# Side-chain swaps in an antibody against a COQ10 START domain protein

The target is the coenzyme Q-binding protein COQ10 START domain-containing protein from Bacteroidota.

Target sequence: MRLDLQTPVAGDYRQVLARFDRSLFEQLTPPGAKVELVRFDGSHKGDVVHIRLHLPLLPAQDWVSHITDEGETEERAWFVDEGRQLPFFLRQWKHQHIVENRGASCVIIDRIDFGTPGWLPAFLLWPVLWAQFAFRKPVYRRVFGRT

Starting antibody Fv, with heavy and light chains each numbered sequentially: VH: EVKLEESGGGLVQPGGSMKLSCAASGFIFSHHRMDWVRQSPEKGLEWVAEIRKKSNNYAIHYAESVKGRFTVSRDDSKSSVYLQMNSLRAEDTGIYYCSGINFEYWGQGTLVTVSA VL: QVVLTQSPGIMSASPGEKVTITCSASSSVPEVYWFQQKPGTSPKLWIYSPHPHDSGVPARFRGSGSGTSYSLTISRMEAEDAATYYCQQYHNNIYTFGGGTKLEIK

Co-folded model of the target and the binder:
């Protein structure tokens, strides 16, 4: 199942993507979530990001993502993370971080393909994930500037 | 095409010193951490050290077996990583590989022999 | 640091046979990397456990496991699969390898 959220921001698309670093990642954590950053290599191919989710009444959940692709053209720059170990409510996770060129501005695209276990219909998780990632929009505008 | 080429290996006496080099090409060197891994018949593969990229402040970590004796460094302008080995011991004998992009790419290795 | 213990140290398998190699960790780790090495060559990153590497690795290879127990399975042994296999993990900025499993063809 797919989420696709777009956020117009100021600035050059290459420089915007280059600022997807540990500091931005920490700012993108939803409020009230208890997230431990165990490993953050970066956003280049071969990099690994490992977070530990602390959920009420549950053992800590490990989320390990690998950066599997990256690239840049005159139209956009991107990197892709794919889940290698996921929380119990996910079976597949692919997150394309795309910044599209708009000349003096750009658009950040969060494109997420996810799968759920058989006991959890994906359409029930979709609105929850949408809300979590919609939180990124005001953070992006604050960090990079409004168009 | 990604290429990694180690050099500087050879024969050295116990207590001696040696510096290994690894020249990299075919990728943006400054975007990736580099690792040294050694191999011997007795121990198999053994991770030795990492040096991270500039965005990670060039952080360095060592295996306990070499800590205090080995120093890893890099020169991004030359796309090269180095391993300075001091106070060498017989158990340091092996083939030394440099590896990049989270162990996706390996050089051919350079043989280091520590023998009286 | 986390110690990885591989089992068996050496094994043989006939073509078509199912092969399982194990990697046991001294404490819980989130994933294990598997490397394949043939004589006279450098190691190759082969699969991630529990999920296989999605390019260049035959579908007959599968990684599985969690916590302290991981395995590499070949559903049908082929002659080209004869190699030494190493598991590897990352914990607190330290990488460690298992001792290796030499897999031979009968």
């Amino acid at each position: 199942m797919r989420l696709d959220l777009q956020t117009p921001v100021a600035g050059d698309y290459r420089q915007v993507l280059a600022r997807f670093d540990r500091s931005l990642f920490e700012q993108l954590t939803p409020p009230g979530a208890k997230v431990e950053l165990v490993r953050f290599d970066g956003s280049h191919k071969g990099d690994v990001v490992h977070i530990r989710l602390h959920l009420p009444l549950l053992p800590a959940q490990d989320w390990v993502s690998h950066i599997t692709d990256e690239g840049e053209t005159e139209e956009r720059a991107w990197f892709v993370d794919e889940g290698r170990q996921l929380p119990f409510f996910l079976r597949q996770w692919k997150h394309q971080h795309i910044v599209e060129n708009r000349g003096a501005s750009c658009v950040i695209i969060d494109r997420i393909d996810f799968g759920t276990p058989g006991w959890l219909p994906a359409f029930l998780l979709w609105p929850v994930l949408w809300a979590q990632f919609a939180f990124r929009k005001p953070v992006y505008r604050r960090v990079f500037g409004r168009t | 095409e990604v290429k990694l080429e180690e050099s500087g290996g050879g024969l050295v006496q116990p207590g001696g010193s040696m510096k290994l080099s690894c020249a990299a090409s075919g990728f943006i060197f400054s975007h990736h951490r580099m690792d040294w891994v050694r191999q011997s018949p007795e121990k198999g593969l053994e991770w030795v050290a990492e040096i991270r990229k500039k965005s990670n402040n060039y952080a360095i970590h060592y295996a306990e077996s070499v800590k205090g004796r080995f120093t890893v460094s890099r020169d991004d302008s030359k796309s090269s990583v180095y391993l300075q080995m001091n106070s060498l011991r017989a158990e340091d004998t092996g083939i030394y590989y440099c590896s990049g992009i989270n162990f996706e790419y390996w050089g051919q290795g350079t043989l280091v022999t520590v023998s009286a | 640091q986390v110690v990885l213990t591989q089992s068996p140290g050496i094994m043989s398998a006939s073509p078509g046979e199912k092969v399982t190699i194990t990697c046991s960790a001294s404490s819980s780790v989130p994933e294990v990397y598997w490397f394949q090495q043939k004589p006279g060559t450098s190691p190759k990153l082969w699969i991630y456990s529990p999920h296989p590497h999605d390019s260049g690795v035959p579908a007959r290879f599968r990684g599985s496991g969690s916590g302290t127990s991981y395995s590499l399975t070949i559903s049908r042994m082929e002659a080209e699969d004869a190699a030494t296999y190493y598991c590897q993990q990352y914990h607190n900025n330290i990488y460690t390898f298992g001792g290796g499993t030499k897999l031979e063809i009968k």

None of these binders has been made or assayed; all structures and binding effects are predictions.

## Round 1: Heavy position 102

Swapping N to H at heavy position 102, in CDR-H3, gives a predicted loss of affinity. Both side chains rest against target G46 and hydrogen-bond to its backbone, so the contacts do not explain the loss. The starting design remains the parent sequence.

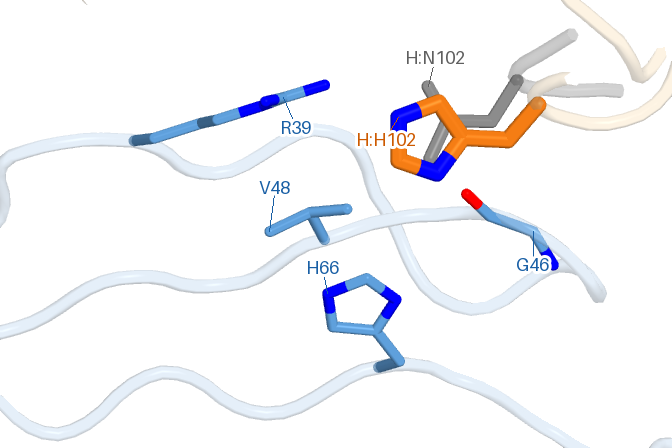
Heavy N to H at position 102, with the old side chain gray, the new one orange, and target R39, G46, V48 and H66 blue. The close-ups each come from a single predicted structure, whose polar contacts are dashed; the text goes by what most predictions agree on, which may be fewer bonds.

## Round 2: Heavy position 101 and light position 90

The prediction is that I to Y at heavy position 101 (CDR-H3), together with Y to F at light position 90 (CDR-L3), weakens binding. Heavy I101 only grazes target K45 and G46, whereas tyrosine settles against K45. Either ring at light 90 lies against target R39.

Meanwhile, heavy N102 loses its hydrogen bond to the target G46 backbone. That may be the cost, though neither swap can be blamed alone. Both are dropped.

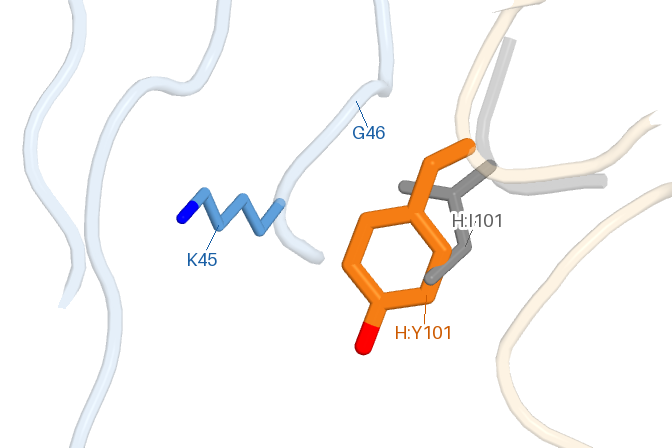
Heavy I to Y at position 101, beside target K45 and G46.

## Round 3: Heavy position 101

Introducing I to F at heavy position 101 is expected to make binding weaker. Phenylalanine, like isoleucine, merely brushes target K45 and G46, and two hydrogen bonds disappear: heavy H31 to target H44, and heavy N102 to the target G46 backbone. Both aromatic variants lose the latter bond, suggesting that a ring here unsettles the loop. Isoleucine stays.

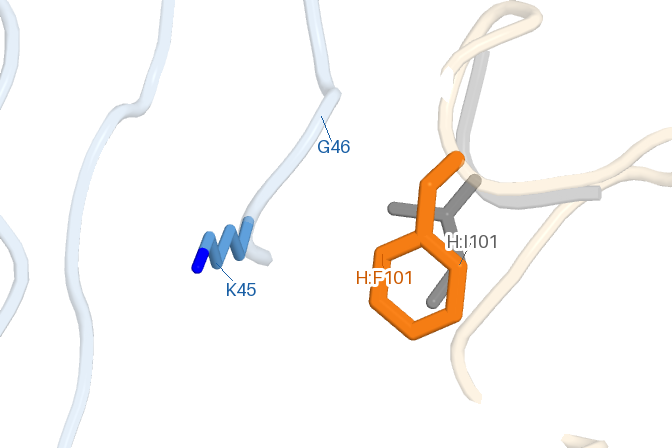
Heavy I to F at position 101, beside target K45 and G46.

## Round 4: Light position 30

The variant with P to Q at light position 30, in CDR-L1, is predicted to bind less tightly than the parent sequence. Proline sits against target H50 and V64, while glutamine keeps only H50. A flexible side chain ending in a polar amide probably offers less to the nonpolar valine. The swap is discarded.

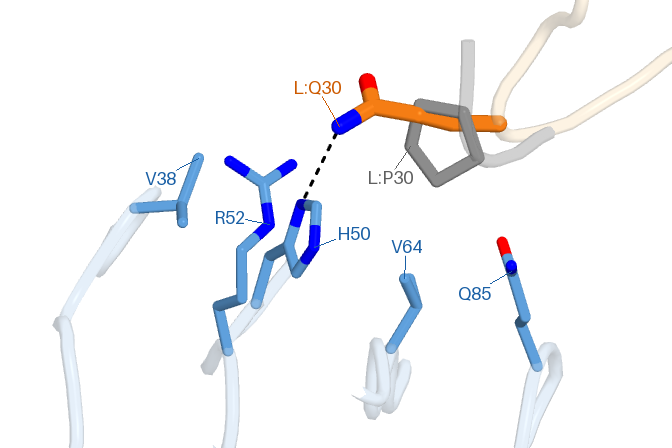
Light P to Q at position 30, with target H50, R52, V64 and Q85.

## Round 5: Light position 30

Owing to the swap of P to I at light position 30, the modelled complex strengthens. Isoleucine retains proline's contacts with target H50 and V64, extends to D62 and Q85, and hydrogen-bonds to Q85 through its own backbone.

The branched hydrocarbon plausibly covers these strands more fully, and replacing proline also frees a backbone NH to act as a donor. This variant becomes the parent sequence.

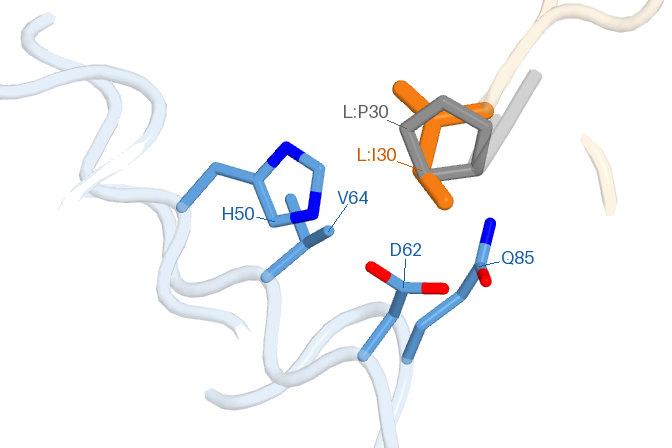
Light P to I at position 30, with target H50, D62, V64 and Q85.

## Round 6: Light position 33

Carrying Y to W at light position 33, in CDR-L1, the antibody is impaired in predicted binding. Tyrosine lies against target H66, and the larger indole touches both H66 and V48. The contacts give no clear reason for the decline, but touching more residues need not mean a better fit. Tyrosine is retained.

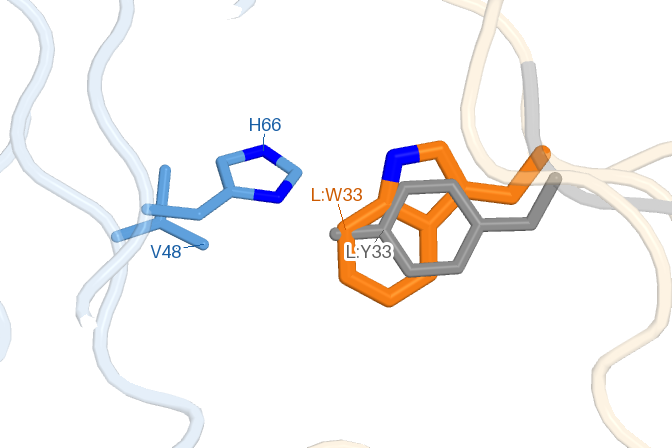
Light Y to W at position 33, near target V48 and H66.

## Round 7: Heavy position 53 and light position 48

Pairing K to I at heavy position 53 (CDR-H2) with Y to R at light position 48 (framework) leaves predicted affinity about level. The lysine forms a salt bridge with target D47 and a hydrogen bond to the D41 backbone; isoleucine makes neither and only skims target H44. At light 48, contact moves from target R84 to H66.

The swaps may each matter little, or they may offset one another. Neither is carried forward.

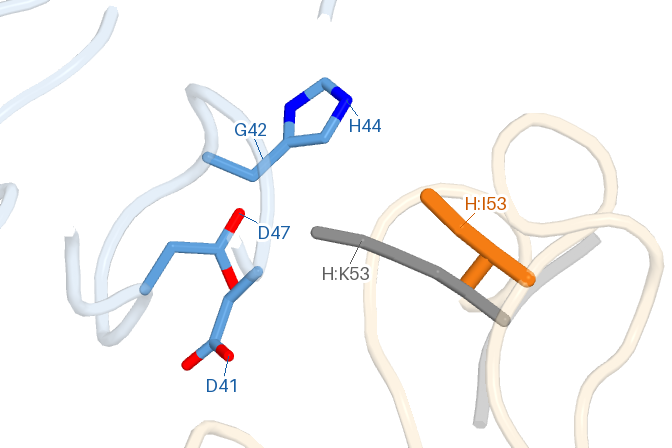
Heavy K to I at position 53, with target D41, G42, H44 and D47.

## Round 8: Heavy position 33

The expectation is that R to F at heavy position 33, in CDR-H1, strengthens binding. The arginine holds a positive charge close to target R39, whereas neutral phenylalanine rests against target D41. Relief of repulsion, along with the new packing, apparently outweighs the loss of a hydrogen bond from light Y95 to target R39. The swap joins the parent sequence.

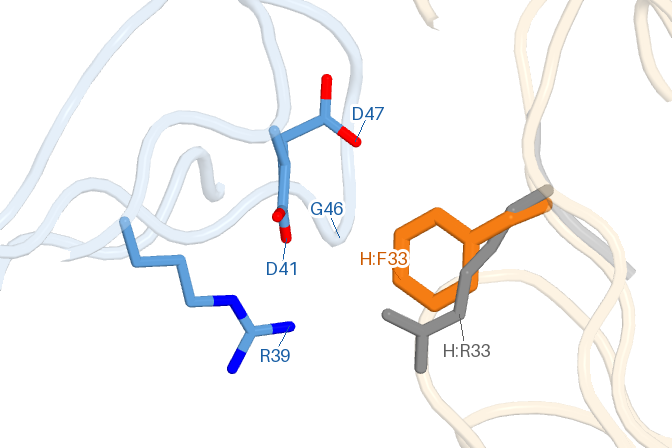
Heavy R to F at position 33, with target R39, D41, G46 and D47.

## Round 9: Light position 31

Adding E to T at light position 31, in CDR-L1, is predicted to make binding weaker. Glutamate hydrogen-bonds to target H66, but threonine finds no lasting partner, probably because it is too short. A hydrogen bond gained between heavy K53 and the target D41 backbone seems not to compensate. Glutamate stays.

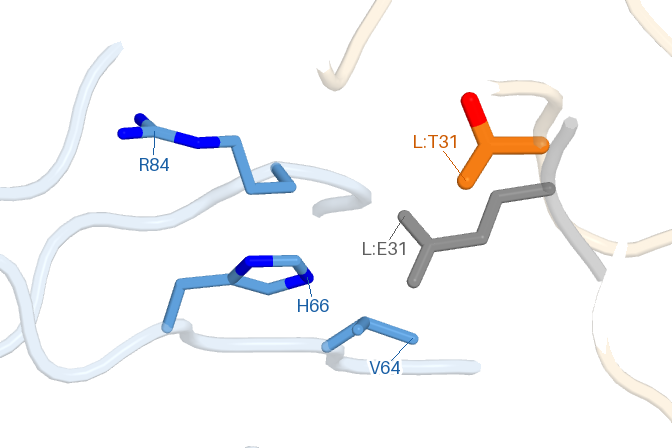
Light E to T at position 31, with target V64, H66 and R84.

## Round 10: Heavy position 102

The variant with N to Y at heavy position 102 is expected to bind less tightly than the parent sequence. Tyrosine spreads over target G46, V48 and H66 but gives up asparagine's hydrogen bond to the G46 backbone. Light I30 parts from target V64, while light Y95 regains its bond to target R39.

Since histidine keeps the backbone bond and also fares worse, this site may prefer a compact amide to a ring. Asparagine is retained.

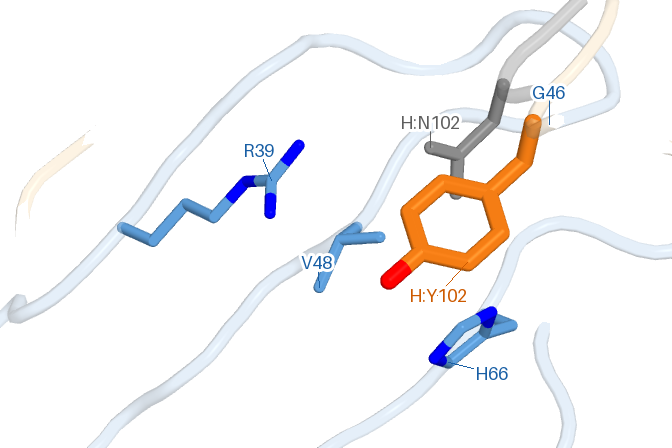
Heavy N to Y at position 102, with target R39, G46, V48 and H66.

## Round 11: Light positions 32 and 51

With V to L at light position 32 (CDR-L1) and H to R at light position 51 (CDR-L2), the computed complex strengthens. Neither residue at light 32 engages the target consistently. Nor does light H51, but the longer arginine reaches the backbone of target R91 and hydrogen-bonds to it.

Other contacts rearrange. Light E31 trades its hydrogen bond to target H66 for a salt bridge with R39 and contact with V64. Light Y95 bonds to target R39 again, and light I30 loses its packing against target V64 and Q85. The gain may come from the new backbone bond, from better pairing around target R39, or from both, and neither swap can take sole credit. Both enter the parent sequence.

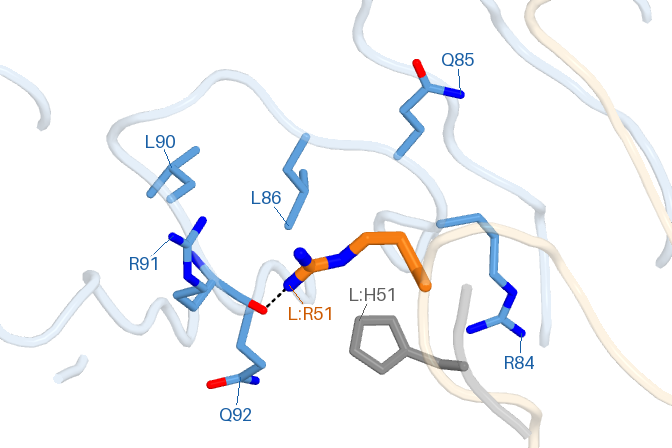
Light H to R at position 51, with the old binder overlaid on the new pose, near target R84, L90, R91 and Q92.

## Round 12: Light position 48

Carrying Y to L at light position 48, the antibody is essentially unchanged in predicted binding. Leucine meets target H66 and R84 as tyrosine does, so the aromatic ring appears dispensable. A salt bridge from light D54 to target R84 disappears without an evident net penalty. The parent sequence keeps tyrosine.

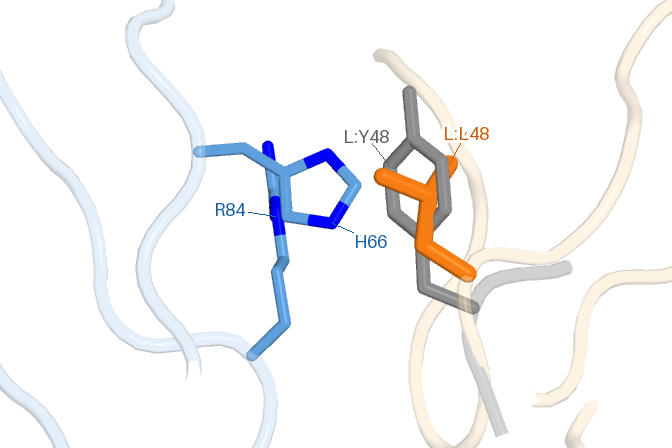
Light Y to L at position 48, beside target H66 and R84.

## Round 13: Light position 48

Swapping Y to E at light position 48 gives rough parity in predicted affinity. Glutamate preserves the contacts with target H66 and R84 and adds a salt bridge to R84. However, light D54 loses its own bridge to that arginine, and positively charged light R51 now lies close to it. One ion pair seems simply to replace another, and the swap is not adopted.

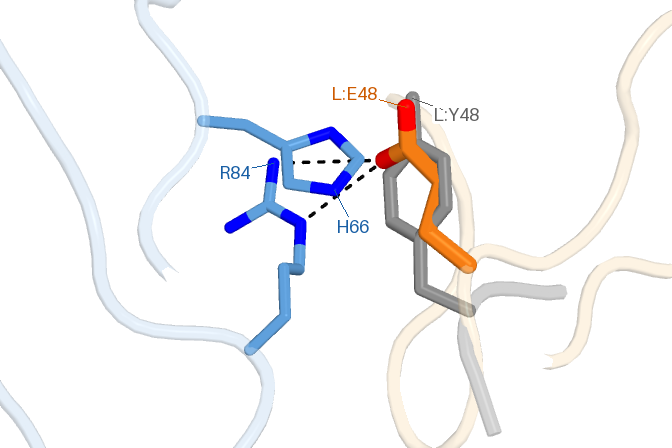
Light Y to E at position 48, beside target H66 and R84.

## Round 14: Light position 31

The prediction is that E to F at light position 31 weakens binding. Phenylalanine keeps the contact with target V64 but cannot reproduce the salt bridge to R39. The backbone bond from light I30 to target Q85 and the bridge from light D54 to target R84 also vanish. Taken with the threonine result, this suggests a need for a long, polar or acidic side chain. Glutamate remains.

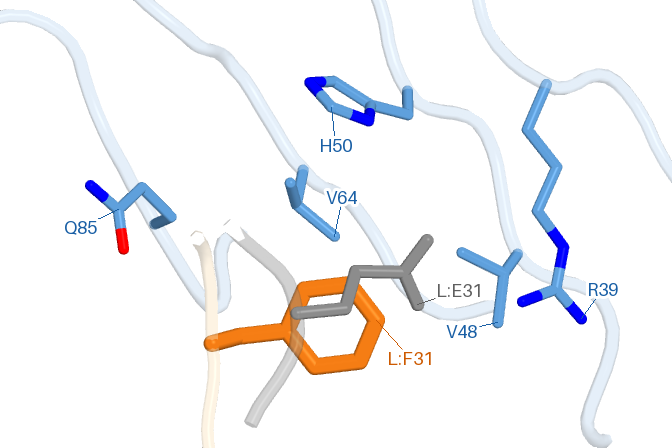
Light E to F at position 31, with target R39, H50, V64 and Q85.

## Round 15: Light position 51

Introducing R to Y at light position 51 is expected to make little difference to binding. Tyrosine also hydrogen-bonds to the target R91 backbone, and additionally leans on R84. That extra contact may balance two losses: the light I30 backbone bond to target Q85 and the light D54 bridge to target R84. Reach and hydrogen bonding seem to matter more here than charge. Arginine stays.

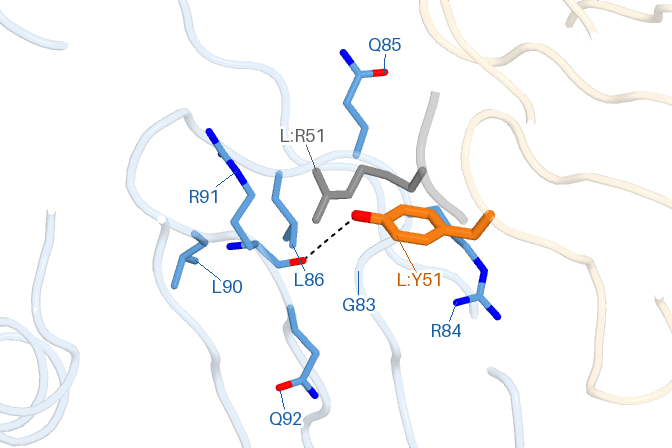
Light R to Y at position 51, with target R84, Q85, L90 and R91.

## What the target wants from a binder

The best design carries heavy F33 with light I30, L32 and R51. It is predicted to bind far better than the starting antibody, and its interface is modelled with confidence.

Final sequence: VH: EVKLEESGGGLVQPGGSMKLSCAASGFIFSHHFMDWVRQSPEKGLEWVAEIRKKSNNYAIHYAESVKGRFTVSRDDSKSSVYLQMNSLRAEDTGIYYCSGINFEYWGQGTLVTVSA VL: QVVLTQSPGIMSASPGEKVTITCSASSSVIELYWFQQKPGTSPKLWIYSPRPHDSGVPARFRGSGSGTSYSLTISRMEAEDAATYYCQQYHNNIYTFGGGTKLEIK

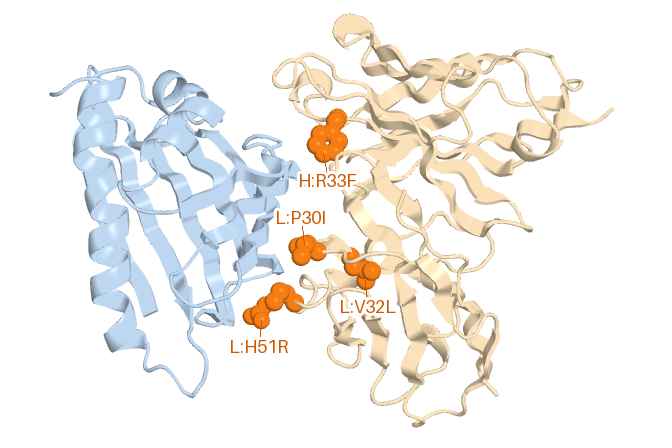
The whole final complex, with the target pale blue, the antibody pale orange, and side chains that differ from the start as orange spheres.

Around target R39, the predictions favor neutral phenylalanine over arginine at heavy 33 and an acid at light 31, with light Y90 and Y95 supplying packing and a hydrogen bond. Beside target H50 and D62, they favor branched, nonpolar isoleucine at light 30.

Along target D41 to D47, the modelled interface is largely polar, carried by heavy H31, H32, R52, K53, N56 and N102. Here the predictions prefer isoleucine at heavy 101 and the small amide at heavy 102.

Near target H66, R84 and R91, they favor tyrosine at light 33 and a long hydrogen-bonding side chain at light 51, the latter seen only alongside light L32. Light 48 is permissive, accepting tyrosine, leucine or glutamate.

The predictions argue against rings at heavy 101 and 102, glutamine at light 30, threonine or phenylalanine at light 31, and tryptophan at light 33. Overall, they favor matched charges and well-placed hydrogen bonds over bulk alone.